# Nanobody designs against a DoxX family protein: a question for every replacement

The target is a DoxX family protein from Mycobacteriaceae, and the binder is a nanobody; each chain is numbered sequentially from its first residue.

Target sequence: MTDAAENTDGKKGLLAGIGLTLAGLAHFIKPDLFTGITATAFPQDIDKHLKVNGSIETALGVGLIVPPTRKVATIGVLGYVLYLVANVARNR

Starting binder sequence: QVQLVESGGGSVQAGGSLRLSCAASGVDRSIAYLGWFRQAPGKQREFVAAIFIALGITYYADSVKGRFTITRDNAKNTMYLQMDSLKPEDTAVYYCNAERAILPNPELTYWGQGTQVTVSS

Predicted structure:
Amino acid sequence: MTDAAENTDGKKGLLAGIGLTLAGLAHFIKPDLFTGITATAFPQDIDKHLKVNGSIETALGVGLIVPPTRKVATIGVLGYVLYLVANVARNR
Amino acid sequence: QVQLVESGGGSVQAGGSLRLSCAASGVDRSIAYLGWFRQAPGKQREFVAAIFIALGITYYADSVKGRFTITRDNAKNTMYLQMDSLKPEDTAVYYCNAERAILPNPELTYWGQGTQVTVSS
Repeated sequence: MTDAAENTDGKKGLLAGIGLTLAGLAHFIKPDLFTGITATAFPQDIDKHLKVNGSIETALGVGLIVPPTRKVATIGVLGYVLYLVANVARNR
Repeated sequence: QVQLVESGGGSVQAGGSLRLSCAASGVDRSIAYLGWFRQAPGKQREFVAAIFIALGITYYADSVKGRFTITRDNAKNTMYLQMDSLKPEDTAVYYCNAERAILPNPELTYWGQGTQVTVSS
């Protein structure tokens, strides 16, 4: 275990990855938590987008946990956020 | 926005117990976890424990596993850290922490003011 892994920045990356993975999985386990927010961005086909978004978040979260993929997954999260924001703006 | 207020710190003899509280306001569904970090004089701030909001999963630093327990009362928006079997090396300022699920980013990270815990030999 390295000093970088024990400092705040290292642990925050891991915590973010764990959190996103769990949020992604929660789309399938407790979809009611996400129905309202999903409907804001994707008012049509909410059930489809719950599954799609849950899958994306799970994959990105795992990518953040694994050090070799963390940088690529970080870029992916930025793209996912832009995708969500664009859909909210479109579906006002 | 998110506001975090710690309480429950104090002084205790080694082997004793304390329970820290973190009153969290402004927490919404975009918050990934609530957690505790601590900083002893002359050391970097270090992770202690977290509870992930989506599924209630807890995660602990190895140095506190088995001795500390993190819980959350959803109805009160309050997180607790039960600290048992305290050691002098647990002496630090303990910070309540919240972070949004998107990225590890200082602008998406929220900290409380800190509460002092002192463990005497």

Structures and outcomes alike are computed, not measured: every verdict on binding here is a prediction that rests on how a modelled interface scores.

## R to L at position 29

Q: The starting design is the first reference, meaning the best design so far. Binder R29, in CDR1, hydrogen-bonds through its side chain to the backbone of target L33 and packs against L33. What happens when leucine takes its place?

A: This design comes out ahead in the prediction and becomes the reference. Binder L29 now packs on target L33, F34 and I37. Elsewhere, binder A32 settles on G19, A54 on A23, and Y59 gains a hydrogen bond to K11. A likely reason is that a nonpolar side chain suits these greasy neighbours better than a charged one.

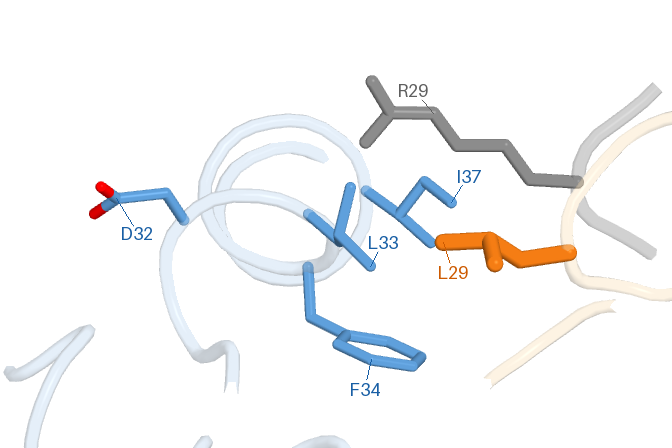
Close-up of R29L with target residues D32, L33, F34 and I37; the old side chain is gray, the new one orange and the target blue. These views use one predicted model apiece and draw its polar contacts as dashes; the description keeps to bonds found in a majority of the models.

## I to M at position 102

Q: Binder I102, in CDR3, makes only slight contact with target V77 and V81. Does a longer, more flexible methionine reach them better?

A: The predicted effect is strongly negative, and the reference stays. The model finds no pose it can trust, so there are no new contacts to read. Both side chains are nonpolar, so polarity offers no explanation, and the contacts don't supply one.

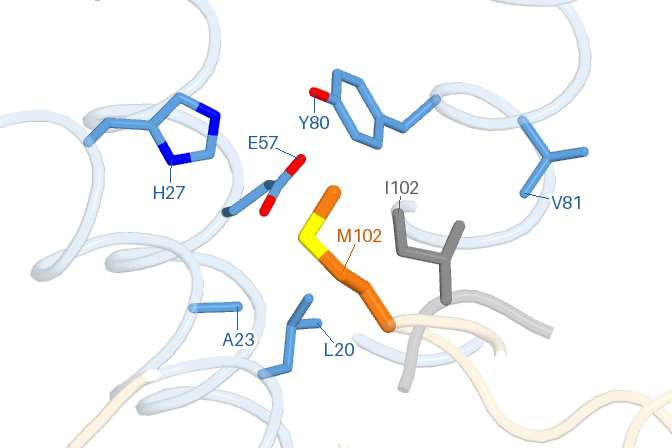
Close-up of I102M laid onto the earlier design's pose, with target residues L20, A23, H27, E57, Y80 and V81.

## L to G at position 103

Q: Next door in CDR3, binder L103 has no lasting contact with the target. Can its side chain be removed by putting glycine there?

A: By the model, this design is much less likely to bind, and the reference is kept. No reliable placement emerges. The missing contacts can't explain the loss; glycine's extra backbone freedom may loosen the loop, though that is only an inference.

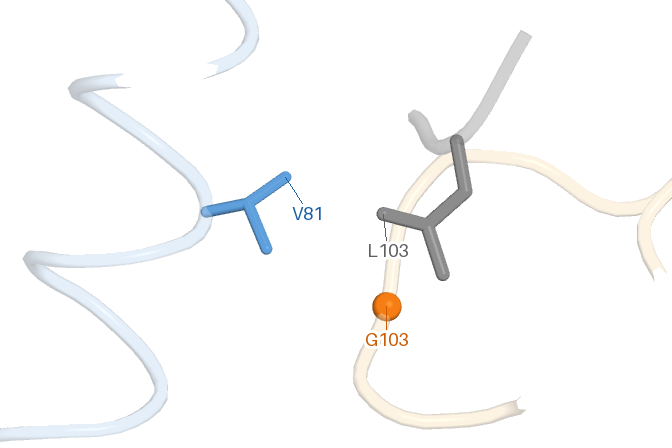
Close-up of L103G laid onto the earlier design's pose, with target residue V81.

## L to A at position 55

Q: Binder L55, in CDR2, packs on target L22, A26 and I29. How much of that side chain is needed? Alanine keeps only a stub.

A: Much of it, it seems: the design falls far behind in the prediction, and the reference stands. The model no longer settles on a believable pose. Alanine is probably too small to fill the space against these nonpolar residues.

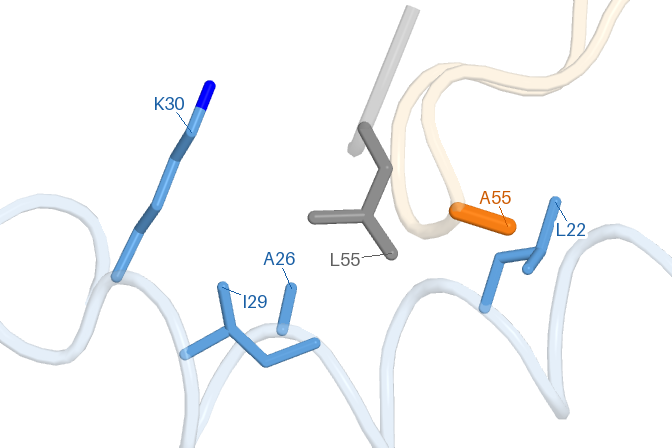
Close-up of L55A laid onto the earlier design's pose, with target residues L22, A26, I29 and K30.

## E to G at position 99

Q: Binder E99, in CDR3, sits near target K12, with only light contact in the reference. Does glycine, with neither charge nor side chain, do as well?

A: It comes out far behind, so the reference does not change. The modelled complex loses its confident arrangement. Removing a negative charge beside a positive lysine is the plausible cost, even though the contact looked minor.

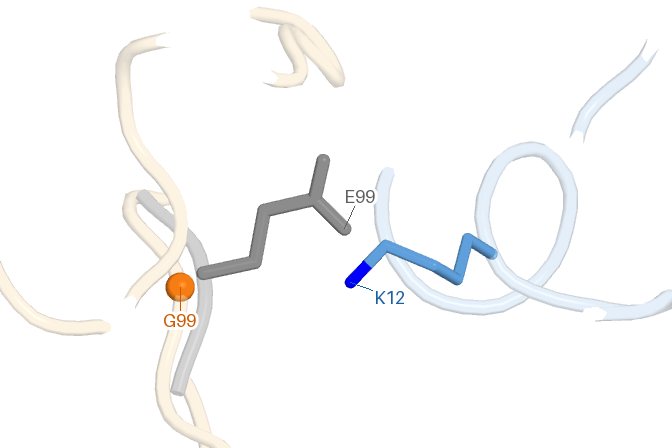
Close-up of E99G laid onto the earlier design's pose, with target residue K12.

## A to M at position 50, with L to Y at position 55

Q: Two CDR2 replacements come together. Binder A50 just reaches target L15, while L55 packs on L22, A26 and I29. What do two larger side chains do here?

A: The predicted effect is heavily negative, and the reference remains. Neither M50 nor Y55 has a trustworthy position. Added bulk may be hard to fit, but the pair can't show which replacement does the harm.

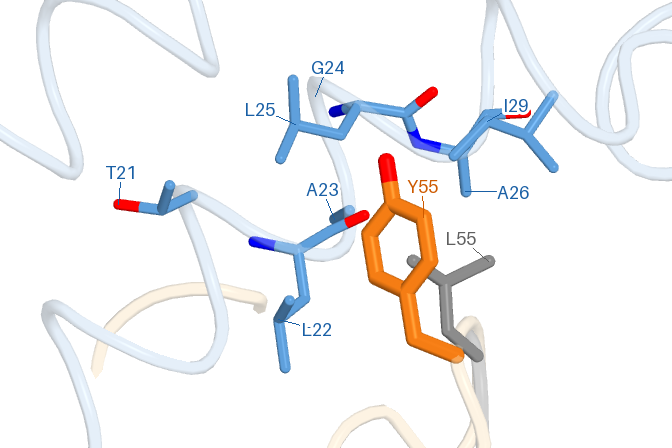
Close-up of L55Y laid onto the earlier design's pose, with target residues T21, L22, A23, G24, L25, A26 and I29.

## L to I at position 55, with E to N at position 99

Q: This design changes L55, on target L22, A26 and I29, to an isoleucine of equal size but different branching. It also changes E99, beside K12, to a neutral asparagine. Are these replacements gentle enough?

A: Not according to the model, which puts the design far behind; the reference holds. Again no dependable pose appears. Loss of the charge near K12 may contribute, but the share of each replacement is unknown.

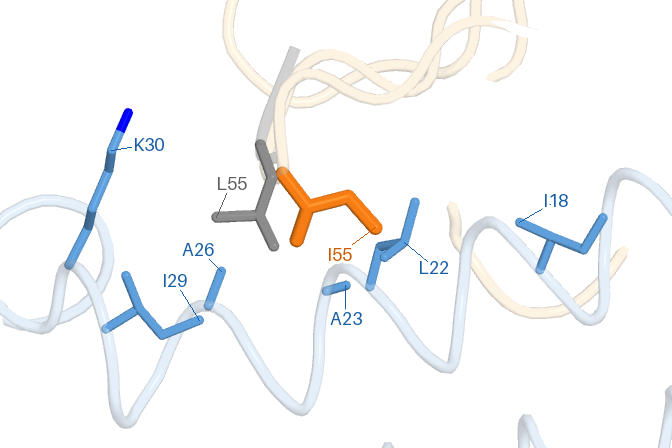
Close-up of L55I laid onto the earlier design's pose, with target residues I18, L22, A23, A26, I29 and K30.

## L to Y at position 29

Q: Binder L29 packs on target L33, F34 and I37. Would tyrosine, larger and aromatic but carrying a hydroxyl, use that patch better?

A: It comes out behind, though not drastically, and L29 stays in the reference. Binder Y29 packs only on L33, and the hydrogen bond from Y59 to target K11 disappears. The polar hydroxyl may sit less comfortably in nonpolar surroundings.

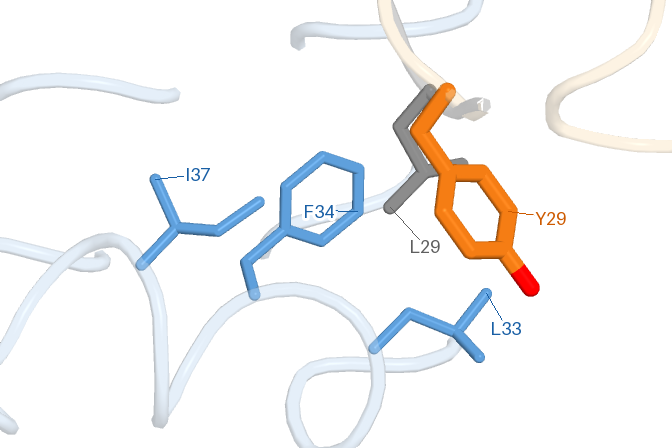
Close-up of L29Y with target residues L33, F34 and I37.

## F to I at position 52

Q: Binder F52, in CDR2, packs on target L15, I18, G19 and L22. Does isoleucine, also nonpolar but without a ring, serve as well?

A: Binding becomes much less likely, by the model, and the reference is unchanged. No convincing pose survives. Isoleucine is smaller and lacks the flat aromatic face, which may leave this patch poorly covered.

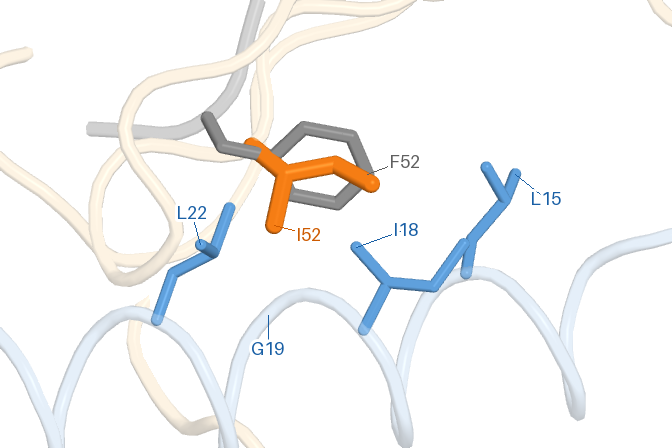
Close-up of F52I laid onto the earlier design's pose, with target residues L15, I18, G19 and L22.

## E to Q at position 99

Q: Glutamine is nearly the same size as glutamate but neutral. With binder E99 lightly touching target K12, does shape or charge matter more?

A: The design drops far behind in the prediction, so E99 remains in the reference. The model can't place the variant with confidence. Since size hardly changes, the lost negative charge is the likeliest reason.

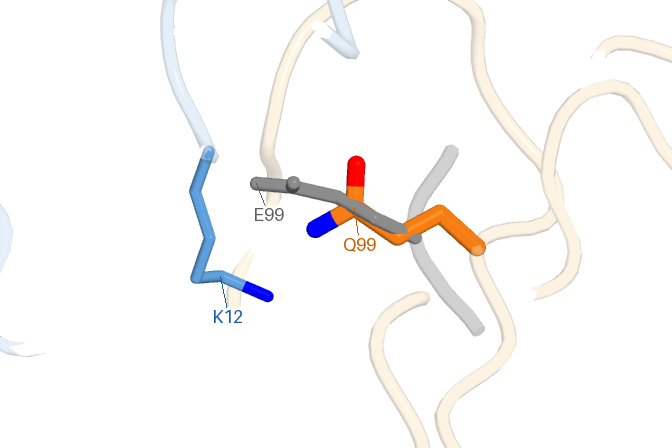
Close-up of E99Q laid onto the earlier design's pose, with target residue K12.

## F to L at position 52

Q: Back to binder F52 and its contacts with target L15, I18, G19 and L22. Does leucine, branched differently from isoleucine, replace the ring?

A: Here too the predicted effect is strongly negative, and the reference carries on. The pose is again unreliable. Nonpolar character alone seems insufficient; the ring's size and aromatic surface probably matter.

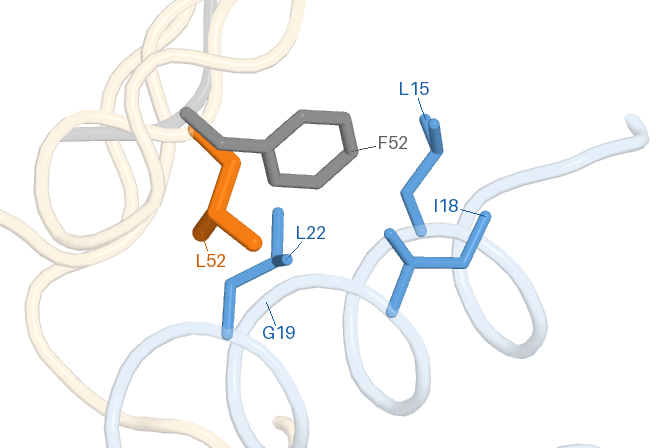
Close-up of F52L laid onto the earlier design's pose, with target residues L15, I18, G19 and L22.

## N to D at position 97, with I to M at position 102

Q: Methionine returns at position 102, where binder I102 only grazes target V77 and V81. This time N97, a CDR3 residue without a lasting contact, becomes aspartate as well. Does the company change the answer?

A: It does: this design comes out ahead and becomes the reference. Binder D97 forms a salt bridge with target K12, while M102 packs on L20, V77, Y80 and V81. Perhaps the new charge pairing helps hold the loop where methionine can be used. Methionine alone fared badly, but aspartate alone is untested, so the gain belongs to the pair.

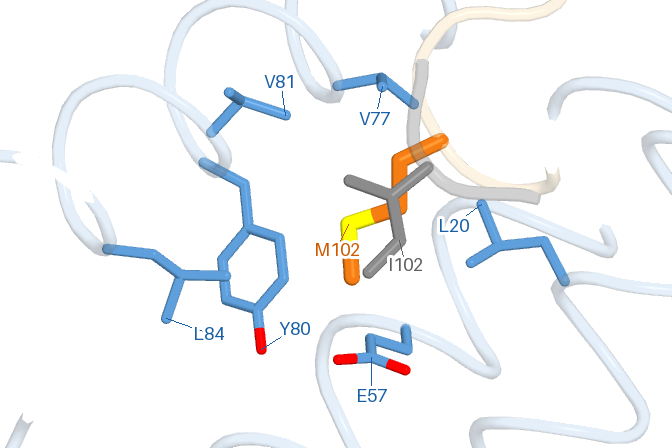
Close-up of I102M with target residues L20, E57, V77, Y80, V81 and L84.

## L to F at position 55

Q: In the new reference, binder L55 packs on target L22, A26, I29 and K30. Can a larger, aromatic phenylalanine gain more?

A: The design is less likely to bind, by the model, and the reference keeps L55. Yet F55 holds all those contacts and adds L25, while binder A54 shifts from A23 to L22. The contact list doesn't explain the loss; the ring may simply be too bulky here.

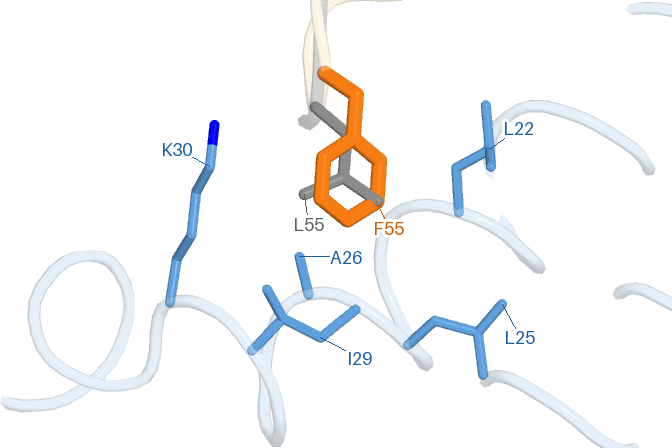
Close-up of L55F with target residues L22, L25, A26, I29 and K30.

## T to S at position 109

Q: Binder T109, late in CDR3, hydrogen-bonds to target K12 and packs on it. Serine keeps the hydroxyl but drops a methyl group. Is that a loss?

A: The predicted effect is positive, and this design becomes the reference. Curiously, S109 makes only faint contact with K12. The local contacts therefore don't account for the gain, and its cause stays open.

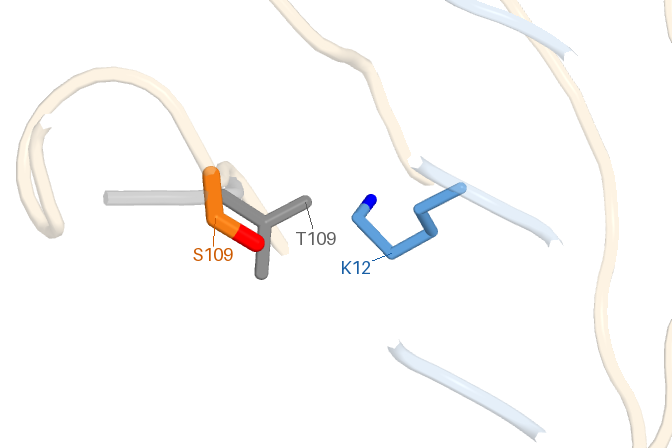
Close-up of T109S with target residue K12.

## L to E at position 29, with Y to V at position 59

Q: Binder L29 packs on target L33 and F34; Y59, in CDR2, packs on L15 and hydrogen-bonds to K11. What if the first becomes charged and the second loses its ring and hydroxyl?

A: This design comes out behind, and the reference stays. E29 only brushes I37, and V59 only brushes L15, without the bond to K11. A charge among nonpolar residues is a plausible fault, but the two effects can't be separated.

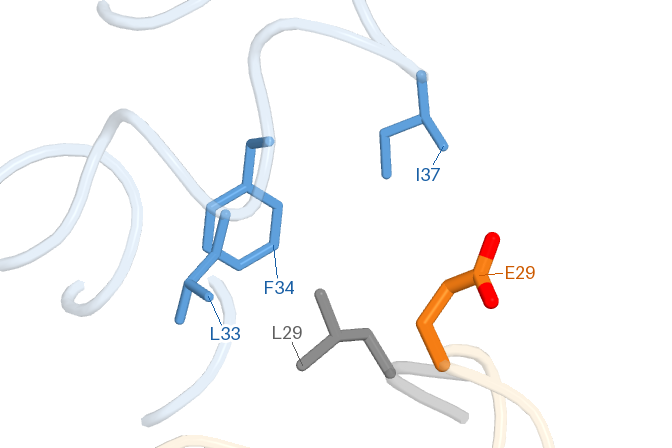
Close-up of L29E with target residues L33, F34 and I37.

## Y to D at position 33

Q: Binder Y33, in CDR1, hydrogen-bonds to target K12 and packs on L15. Aspartate could attract the lysine, but it is small and has no ring. Is attraction enough?

A: Apparently not: the design lands far behind, and the reference is retained. No pose earns the model's confidence. Losing nonpolar, aromatic surface against L15 probably costs more than a charge near K12 returns.

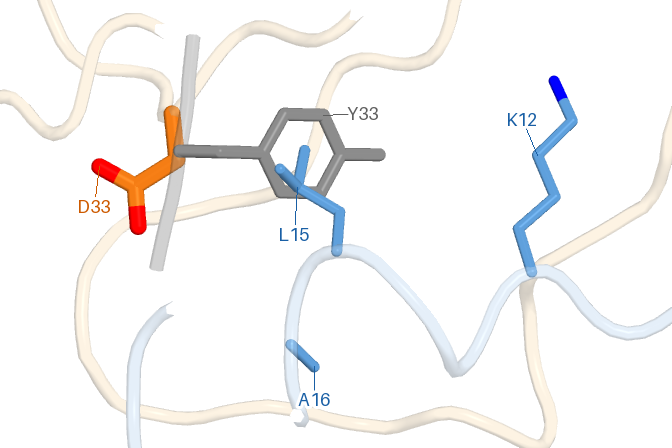
Close-up of Y33D with target residues K12, L15 and A16.

## L to R at position 29, with F to D at position 52

Q: Both replacements put charge where the binder is nonpolar. L29 packs on target L33 and F34, and F52 on L15, I18, G19 and L22. Can the interface absorb this?

A: The prediction is sharply negative, and the reference is untouched. The model loses any firm idea of the pose. Charges facing nonpolar residues are a likely reason, with the blame undivided between the two.

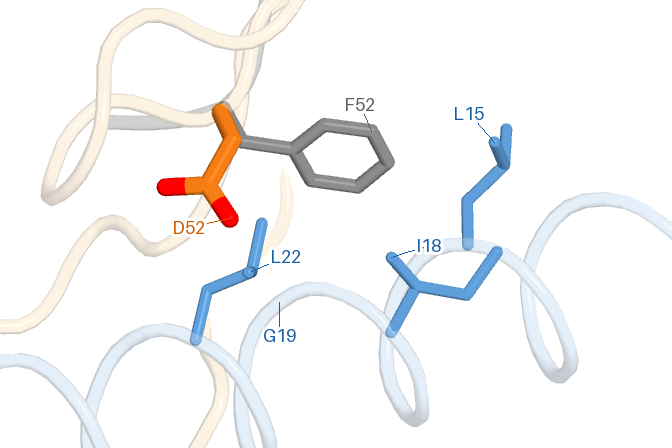
Close-up of F52D laid onto the earlier design's pose, with target residues L15, I18, G19 and L22.

## F to S at position 52, with S to E at position 109

Q: Binder F52 covers target L15, I18, G19 and L22, while S109 lies lightly against K12. Serine would strip the first site; glutamate would offer K12 a negative charge. Which influence wins?

A: The design falls far behind, and the reference is kept. Neither new side chain is placed reliably. Small, polar serine is a poor match for the nonpolar patch, though glutamate's part remains unknown.

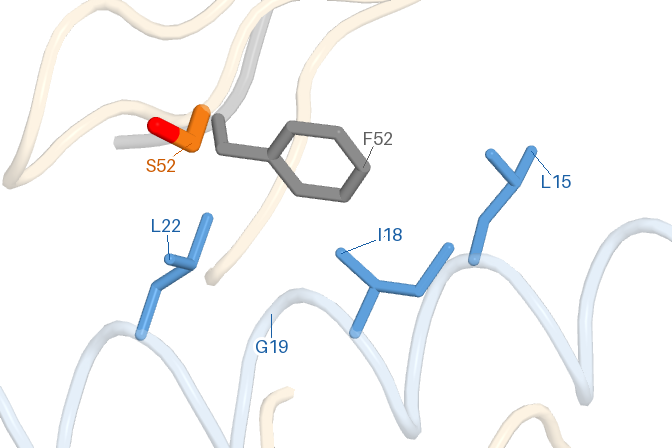
Close-up of F52S laid onto the earlier design's pose, with target residues L15, I18, G19 and L22.

## F to Y at position 52

Q: Tyrosine keeps the ring of binder F52, which packs on target L15, I18, G19 and L22, and adds a hydroxyl. Is that an improvement?

A: It comes out behind, but less severely than the ringless replacements, and F52 stays. Y52 keeps all four packing contacts and adds a side-chain hydrogen bond to the backbone of L15; binder A32 loses its packing on A16. The hydroxyl's polarity may cost more than its new bond repays.

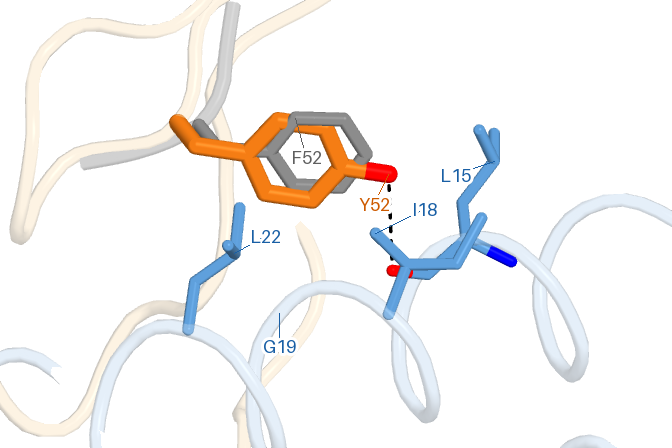
Close-up of F52Y with target residues L15, I18, G19 and L22.

## The best design

The overall best is the reference reached with T to S at position 109. It carries L29, D97, M102 and S109, and comes out far ahead of the starting design in the prediction, with a modelled interface of moderate confidence.

Final binder sequence: QVQLVESGGGSVQAGGSLRLSCAASGVDLSIAYLGWFRQAPGKQREFVAAIFIALGITYYADSVKGRFTITRDNAKNTMYLQMDSLKPEDTAVYYCDAERAMLPNPELSYWGQGTQVTVSS

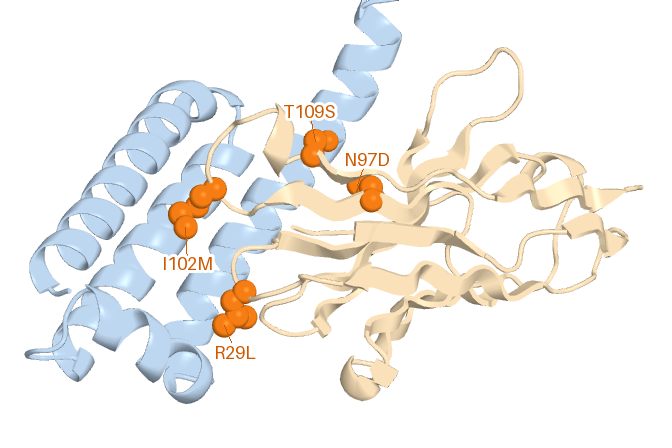
The whole final complex, with the target pale blue, the binder pale orange and the side chains that differ from the start shown as orange spheres.

## What this target wants from a binder

The predictions favor a nonpolar CDR1 and CDR2 surface against the target's helices. Position 52 carries much of it and calls for phenylalanine: isoleucine and leucine fail badly, and even tyrosine falls behind. Position 55 favors leucine, since alanine is far worse and phenylalanine somewhat worse. At position 29, leucine beats both arginine and tyrosine beside target L33 and F34. Position 33 favors tyrosine over aspartate, next to L15 and K12.

Target K12 rewards negative charge, but only in the right place. E99 should stay acidic, as neutral glutamine and glycine both fare far worse. D97 adds a second salt bridge to K12 and is predicted to work together with M102, which reaches L20, V77, Y80 and V81. Methionine without that aspartate is best avoided.

Some lessons stay tentative. L103 is better kept than turned into glycine, and serine is favored over threonine at 109, but the contacts explain neither. The harm seen with M50, V59 and E109 came in paired replacements, so none of them can be judged alone. Overall, the predictions favor keeping polar or charged groups off the nonpolar patch and placing acids where they meet K12.